A phenylalanine sits on a loop of the target, a bacterial anti-sigma factor antagonist, next to a run of serines and a patch of nonpolar helical side chains. Facing this site is a 66-residue minibinder, which meets it with two helices and the loop between them.

Target sequence: MTKANLVIQSIREVTVVNFEDSSILDTLQIQTIGDALYDLVDNRNCRKLILDFSKVRFLSSSALGMLITLRKKAAAIKGELTICSMRDDLRKVFTISRLDKLFNFYKNEEEALNAFGVIGI

Starting binder: SIFNMTKQELIEFFAIYGLLAFLIANGFSPDGEEDEDEDEEEYYDRLLDAIPEFNKIYEKFVAELQ

The two are predicted to dock like this:
Amino acid sequence: MTKANLVIQSIREVTVVNFEDSSILDTLQIQTIGDALYDLVDNRNCRKLILDFSKVRFLSSSALGMLITLRKKAAAIKGELTICSMRDDLRKVFTISRLDKLFNFYKNEEEALNAFGVIGI
Amino acid sequence: SIFNMTKQELIEFFAIYGLLAFLIANGFSPDGEEDEDEDEEEYYDRLLDAIPEFNKIYEKFVAELQ
Repeated sequence: MTKANLVIQSIREVTVVNFEDSSILDTLQIQTIGDALYDLVDNRNCRKLILDFSKVRFLSSSALGMLITLRKKAAAIKGELTICSMRDDLRKVFTISRLDKLFNFYKNEEEALNAFGVIGI
Repeated sequence: SIFNMTKQELIEFFAIYGLLAFLIANGFSPDGEEDEDEDEEEYYDRLLDAIPEFNKIYEKFVAELQ
């Protein structure tokens, strides 16, 4: 099995995911990432997730589909999915498609953690 | 400028801006023509269904650059 290039950390009940690839464009890459993230929700009951895009410069449409699916899975277990550190040009894709209504965006990981009530780390 | 772009840079450019153009052309912009009766879940299901359509266009673009 190909391993997703992710760094996954837990802080209290919050799961923080850092994408290590600058380009998330390849179909197999996206499937591998998606399977890892779906596992967090489906099998590990992670209900508070932060997706840190600080290293990501490019996303394909398939990556957007993966994020929509992940959000639907999180919602089904009354979880919350947040995004932080996303570049402005990537944010434009979310805005034009109304995906900005499905996700909460924060400037950085610290602000996303604060929103989940994890203060003073 | 686009005149000096590598193949990889063209791919990366298309992944974002080609997608934006596709979304607008297919009625996914905030100002697009959407059915007044379409709720939020129906909208995002329709978007999710359209993503494979663009992915086919994207993969053809990538293959033709090779």

Every structure and every effect on binding described here is computed, not measured. Each trial alters the template, meaning the best design so far, and is compared with it. Substitutions are always in the binder, and target residues are labelled as such.

Q: What comes of tryptophan in place of Tyr43 and alanine in place of Tyr58, both in the second helix? Tyr43 lies against target Ser97 and Arg98, hydrogen-bonding to the serine's backbone, while Tyr58 only grazes target Leu25.

A: The predicted effect is negative. The variant has no reliable placement on the target, so its contacts are unknown. Losing the Tyr43 hydroxyl may matter, but either substitution could be responsible.

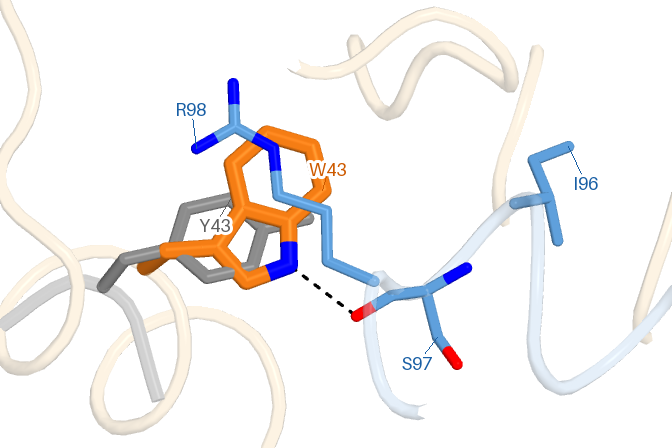
Tryptophan in place of Tyr43 near target Ile96, Ser97 and Arg98, with the old side chain gray, the new one orange and the target's residues blue. The close-ups each come from a single predicted structure, whose polar contacts are dashed; the discussion ignores those that don't recur across predictions.

Q: How does methionine in place of Tyr58 fare alone, given the tyrosine's faint contact with target Leu25?

A: The modelled interaction gets weaker, again without a dependable bound structure. So light a contact does not explain the loss. Perhaps the ring supports the binder's own fold.

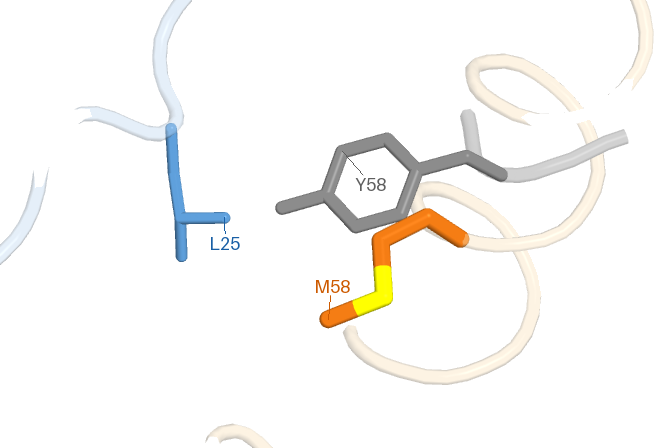
Methionine in place of Tyr58, beside target Leu25.

Q: Ile51, in the second helix, rests against target Ser61 and Leu64. What does leucine in place of Ile51 do?

A: The modelled interaction gets stronger, and Leu51 enters the template. It keeps those contacts and adds a backbone hydrogen bond with target Ser61. Leucine branches farther from the main chain than isoleucine, which may let the helix settle more comfortably.

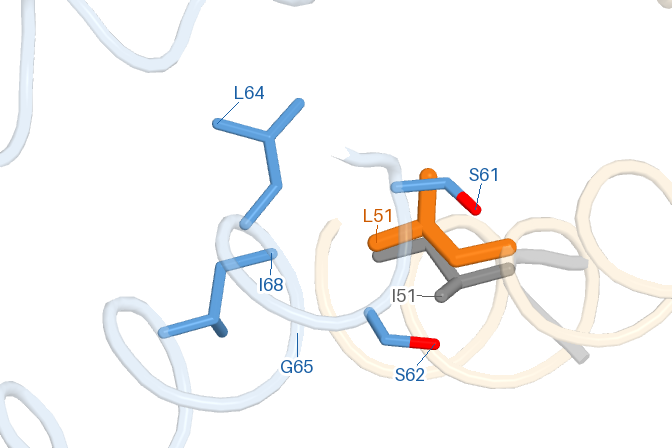
Leucine in place of Ile51, with target Ser61, Leu64 and Ile68.

Q: What about glycine in place of Ala15, a first-helix residue that just brushes target Leu25 and Leu59?

A: The predicted effect is strongly negative, and no trustworthy complex emerges. Glycine removes a methyl group and makes the backbone more flexible, so a less stable helix is a plausible cause.

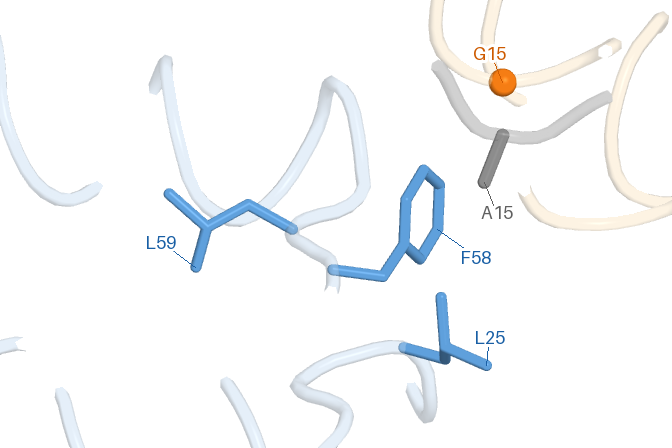
Glycine in place of Ala15, near target Leu25, Phe58 and Leu59.

Q: Phe54 leans on target Ser61 from the second helix. What follows from leucine in place of Phe54?

A: A weaker modelled interaction follows. Leu54 still meets target Ser61, but binder Leu19 loses touch with that serine and Leu51 loses its hydrogen bond to it. Contact with target Ser97 passes from binder Leu47 to Leu23. The larger ring may help hold the helices in position.

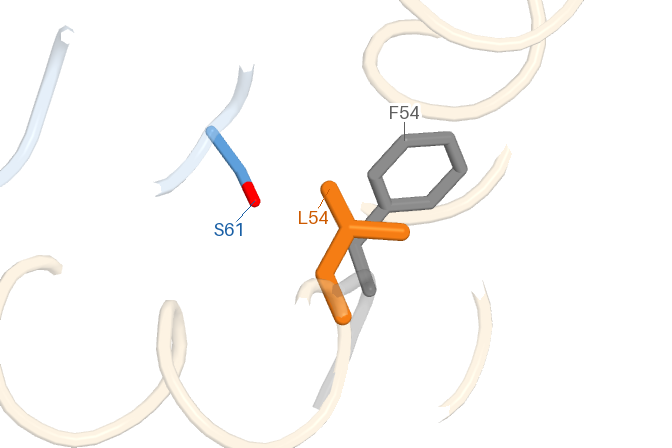
Leucine in place of Phe54, beside target Ser61.

Q: What happens with valine in place of Glu12 and aspartate in place of Leu20, both in the first helix? Glu12 hydrogen-bonds to target Ser23 and touches target Phe58, while Leu20 covers target Val93 and Ile96.

A: Together they have a negative predicted effect. Val12 still touches the phenylalanine but cannot bond to the serine, and Asp20 scarcely reaches target Ile96. Despite gains elsewhere, binder Ile16 parts from target Phe58 and Leu90, and Leu51 loses its backbone bond. A charge on a nonpolar patch and the missing serine bond are both likely costs.

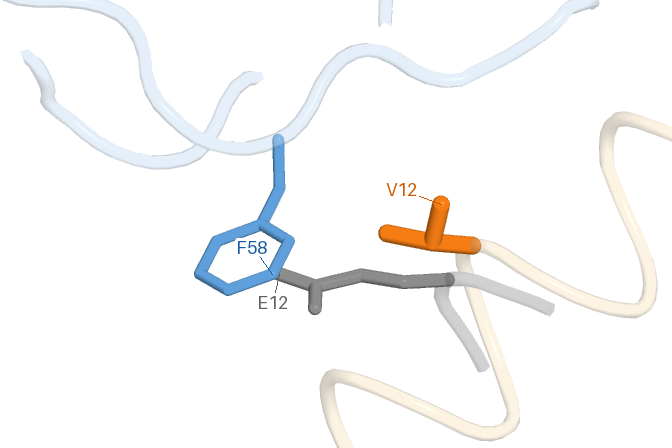
Valine in place of Glu12 beside target Phe58, with the old binder overlaid on the new pose.

Q: In the second helix, Leu48 contacts target Gly65 and Ile68, and Asn55 hydrogen-bonds to target Ser62. How do glutamine in place of Leu48 and tyrosine in place of Asn55 fare?

A: The predicted effect is positive, and both join Leu51 in the template. Gln48 stays against target Ile68, although binder Leu47 leaves it, and hydrogen-bonds to target Thr69, Lys72 and the Gly65 backbone. Tyr55 lies over target Ser60 and Ser62, bonding to the backbone of target Leu25 and Thr27 and to the threonine's side chain. Each appears to reach polar partners its predecessor could not, but the trial cannot divide the credit.

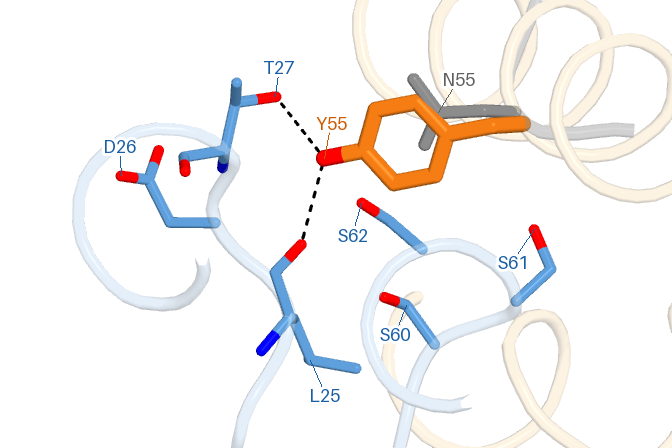
Tyrosine in place of Asn55, with target Leu25, Thr27, Ser60 and Ser62.

Q: What is the effect of glutamate in place of Tyr44? This second-helix tyrosine nestles against target Arg98, Leu99 and Leu102 and hydrogen-bonds to the arginine's backbone.

A: The modelled interaction is essentially unchanged, and the template keeps Tyr44. Glu44 touches only target Leu102. Binder Tyr43 gains a hydrogen bond to target Arg98, while binder Arg46 brings a like charge near it, and Leu19 loses target Val93. Gains and losses may roughly cancel.

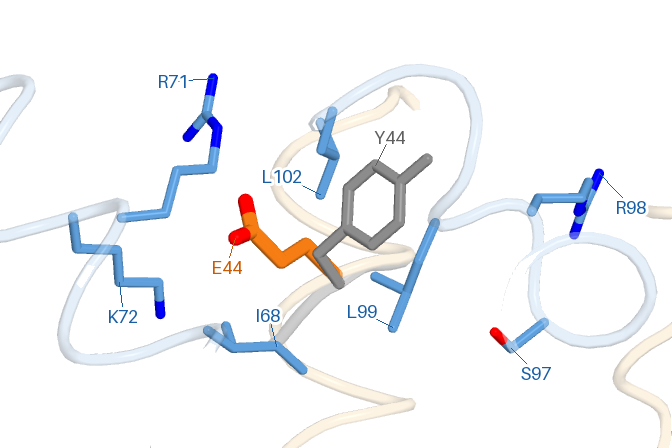
Glutamate in place of Tyr44, near target Lys72, Arg98, Leu99 and Leu102.

Q: How does the current template respond to glycine in place of Ala15? The alanine still only skims target Leu25 and Leu59.

A: The modelled interaction gets much weaker, with no credible bound arrangement. The same result in two templates supports the idea that alanine matters for helix stability or close fit more than its contacts suggest.

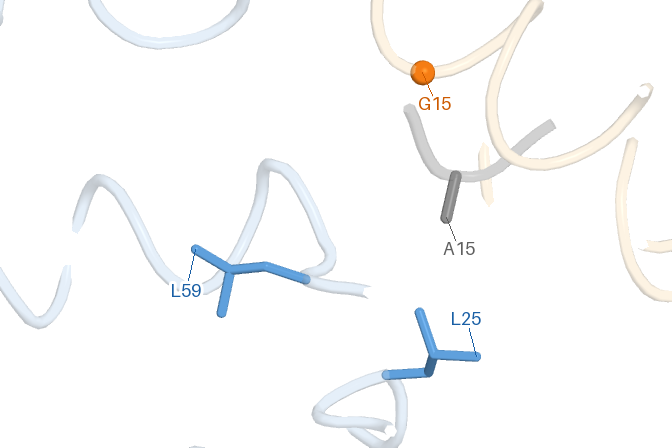
Glycine in place of Ala15, beside target Leu25 and Leu59.

Q: What do glutamine in place of Glu12 and asparagine in place of Tyr55 bring? Glu12 engages target Ser23 and Phe58, and Tyr55 spans target Ser60 and Ser62 to bond with the loop at Leu25 and Thr27.

A: They bring a large negative predicted effect. The binder shifts, and Asn55 reaches only target Ser62. Gln12 trades the serine for the backbone of target Leu59, touching target Phe58 and Leu90. Binder Gln8 takes over target Ser23, while Ile16, Leu19 and Leu20 in the same helix lose contacts with target Leu90 or Val93. Lost loop bonds and looser packing could both contribute.

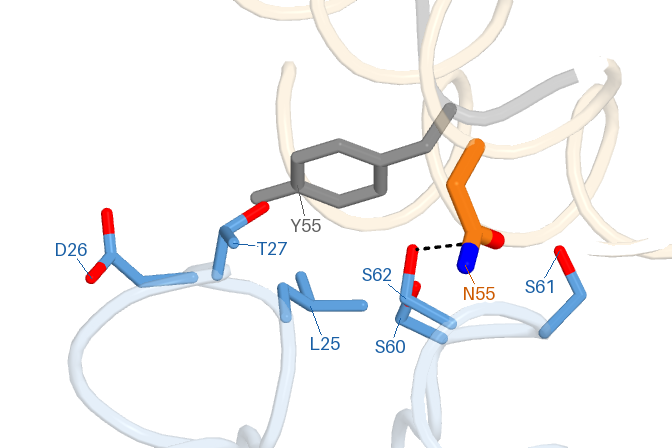
Asparagine in place of Tyr55, with target Leu25, Thr27, Ser60 and Ser62.

Q: Leu19, in the first helix, touches target Ser61 and Val93. What about glutamate in place of Leu19?

A: The modelled interaction gets far weaker, and the binder cannot be placed with confidence. Glutamate would probably have to shed water beside nonpolar side chains, which is costly for a charged group.

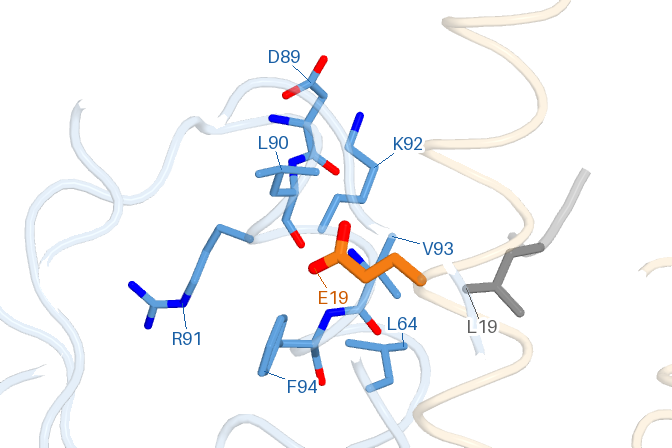
Glutamate in place of Leu19 near target Leu64, Leu90 and Val93, with the variant overlaid on the earlier design's pose.

Q: What results from aspartate in place of Ile16 and phenylalanine in place of Tyr58? Ile16, in the first helix, fits among target Phe58, Leu59 and Leu90, while binder Tyr58 hardly meets target Leu25.

A: The predicted effect is sharply negative, leaving no reliable structure to inspect. A carboxylate in that oily cluster is the likelier cause, although the earlier variants lacking Tyr58 also lose ground.

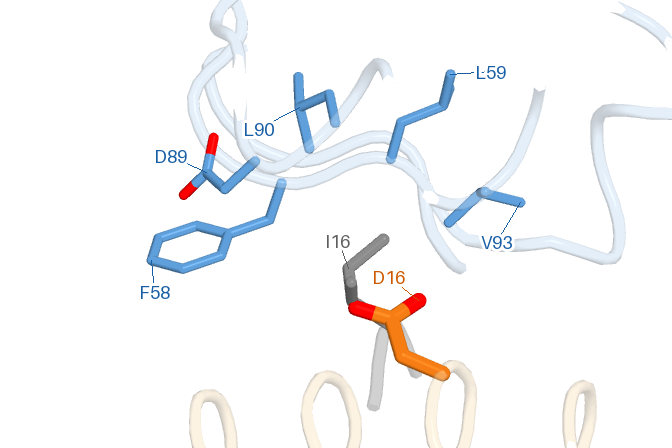
Aspartate in place of Ile16, among target Phe58, Leu59, Leu90 and Val93.

Q: In the second helix, Asp45 forms a salt bridge with target Lys72, and Leu51 sits against target Ser61 and Leu64. How do asparagine in place of Asp45 and phenylalanine in place of Leu51 perform?

A: The modelled interaction weakens. Neutral Asn45 is almost out of touch with the lysine, whereas Phe51 keeps leucine's contacts and adds target Gly65 and Ile68. The lost charge pair may outweigh the wider contact, or the ring may crowd the site.

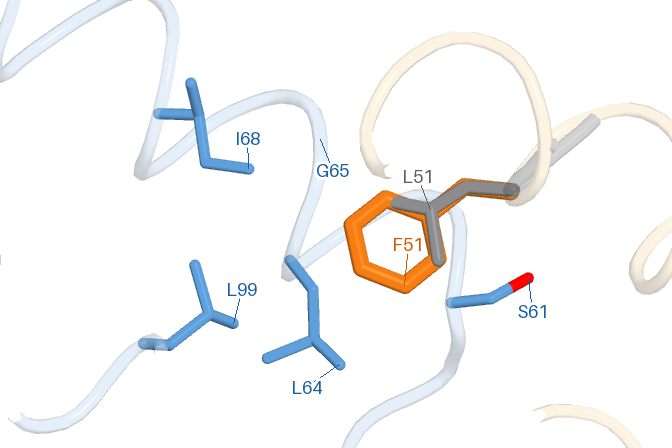
Phenylalanine in place of Leu51, with target Ser61, Leu64, Gly65 and Ile68.

Q: What happens with methionine in place of Leu20 and phenylalanine in place of Tyr55? Leu20 contacts target Lys92, Val93 and Ile96. Tyr55 rests on target Ser60 and Ser62 and bonds to target Leu25 and Thr27.

A: The pair's predicted effect is strongly negative. Both new side chains keep their packing partners, but Phe55, lacking a hydroxyl, loses the hydrogen bonds to the loop. That points to the hydroxyl, though a cost from the more flexible methionine cannot be excluded.

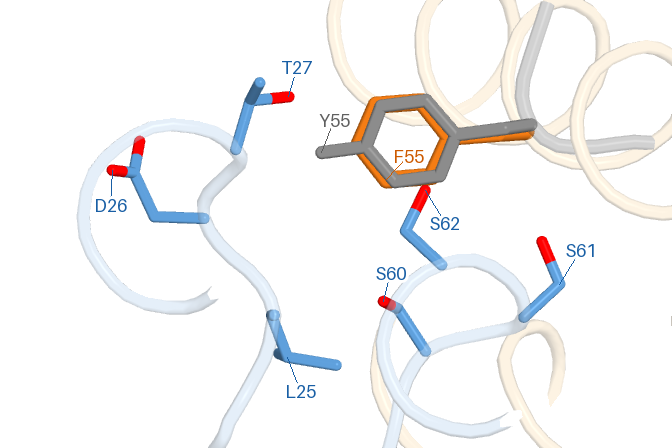
Phenylalanine in place of Tyr55, near target Leu25, Thr27, Ser60 and Ser62.

Q: What comes of glutamine in place of both Glu12 and Glu33? Glu12 bonds to target Ser23 and lies on target Phe58, while Glu33, in the binder's loop, has no lasting target contact.

A: The modelled interaction gets much weaker. Gln33 likewise has no steady partner. Gln12 again switches to the backbone of target Leu59, binder Gln8 moves onto target Ser23, and the first helix loses packing with target Leu90 and Val93. This recurring pattern implicates position 12, but the loop's lost charge may also count.

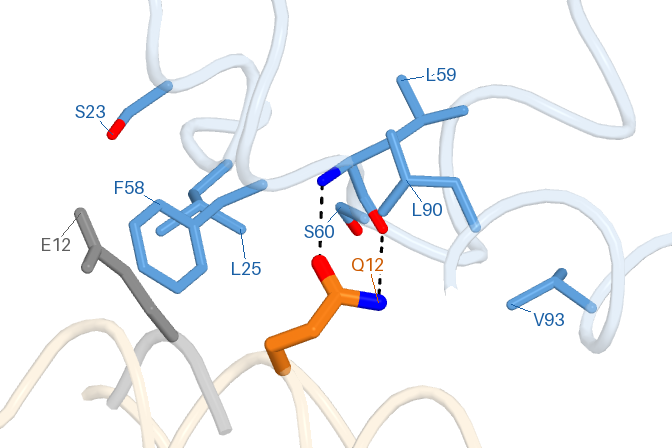
Glutamine in place of Glu12, with target Ser23, Phe58, Leu59 and Leu90.

Q: Leu19 meets target Ser61 and Val93, and Glu59, in the second helix, only grazes target Thr27. What do threonine in place of Leu19 and glutamine in place of Glu59 do?

A: Their predicted effect is positive, and both enter the template. Thr19 keeps only target Ser61, and Gln59 hydrogen-bonds to target Thr27. Binder Ala15 now reaches target Ser60, and binder Ile24 reaches target Ile96. The smaller, uncharged threonine may let the first helix sit closer, or the new bond may supply the gain.

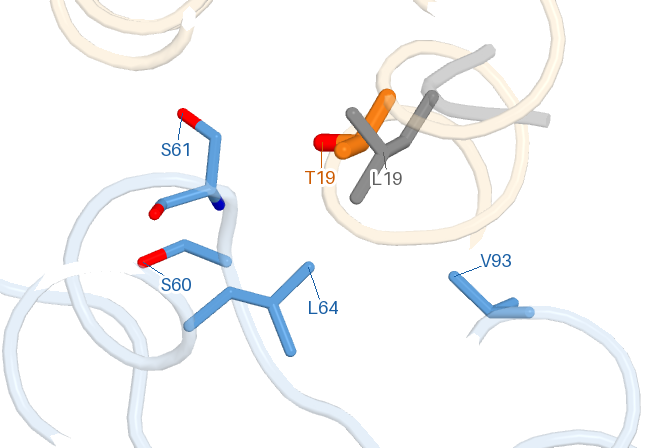
Threonine in place of Leu19, near target Ser60, Ser61, Leu64 and Val93.

The best design overall carries Thr19, Gln48, Leu51, Tyr55 and Gln59. Its modelled interaction is far stronger than the starting binder's, and its interface is predicted with confidence.

Final binder: SIFNMTKQELIEFFAIYGTLAFLIANGFSPDGEEDEDEDEEEYYDRLQDALPEFYKIYQKFVAELQ

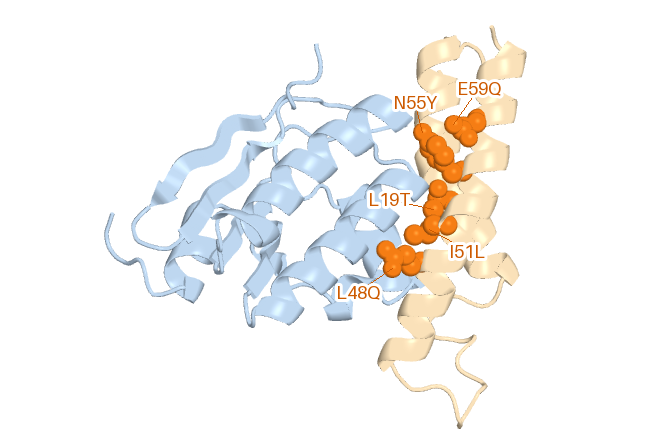
The whole final complex, with the target pale blue, the binder pale orange and side chains that differ from the start as orange spheres.

On the binder's first helix, the predictions favor nonpolar Ile16 and Leu20 over the patch formed by target Leu59, Leu90, Val93 and Ile96. They also favor glutamate at 12, facing target Ser23 and Phe58, alanine at 15, and an uncharged side chain such as threonine at 19.

On the second helix, they favor leucine at 51 against target Ser61 and Leu64, with Phe54 and Tyr58 retained. Around these go side chains that reach polar partners: Tyr55 and Gln59 toward target Thr27, Gln48 toward target Thr69 and Lys72, and Asp45 toward that same lysine. Binder Tyr43 and Tyr44 meet the target backbone at Ser97 and Arg98, although position 44 tolerates glutamate.

The changes the predictions most clearly advise against are glycine at 15 and glutamate at 19. On the less certain evidence of paired substitutions, they also disfavor aspartate at 16 or 20, replacing Glu12, and giving up the hydroxyl of Tyr55.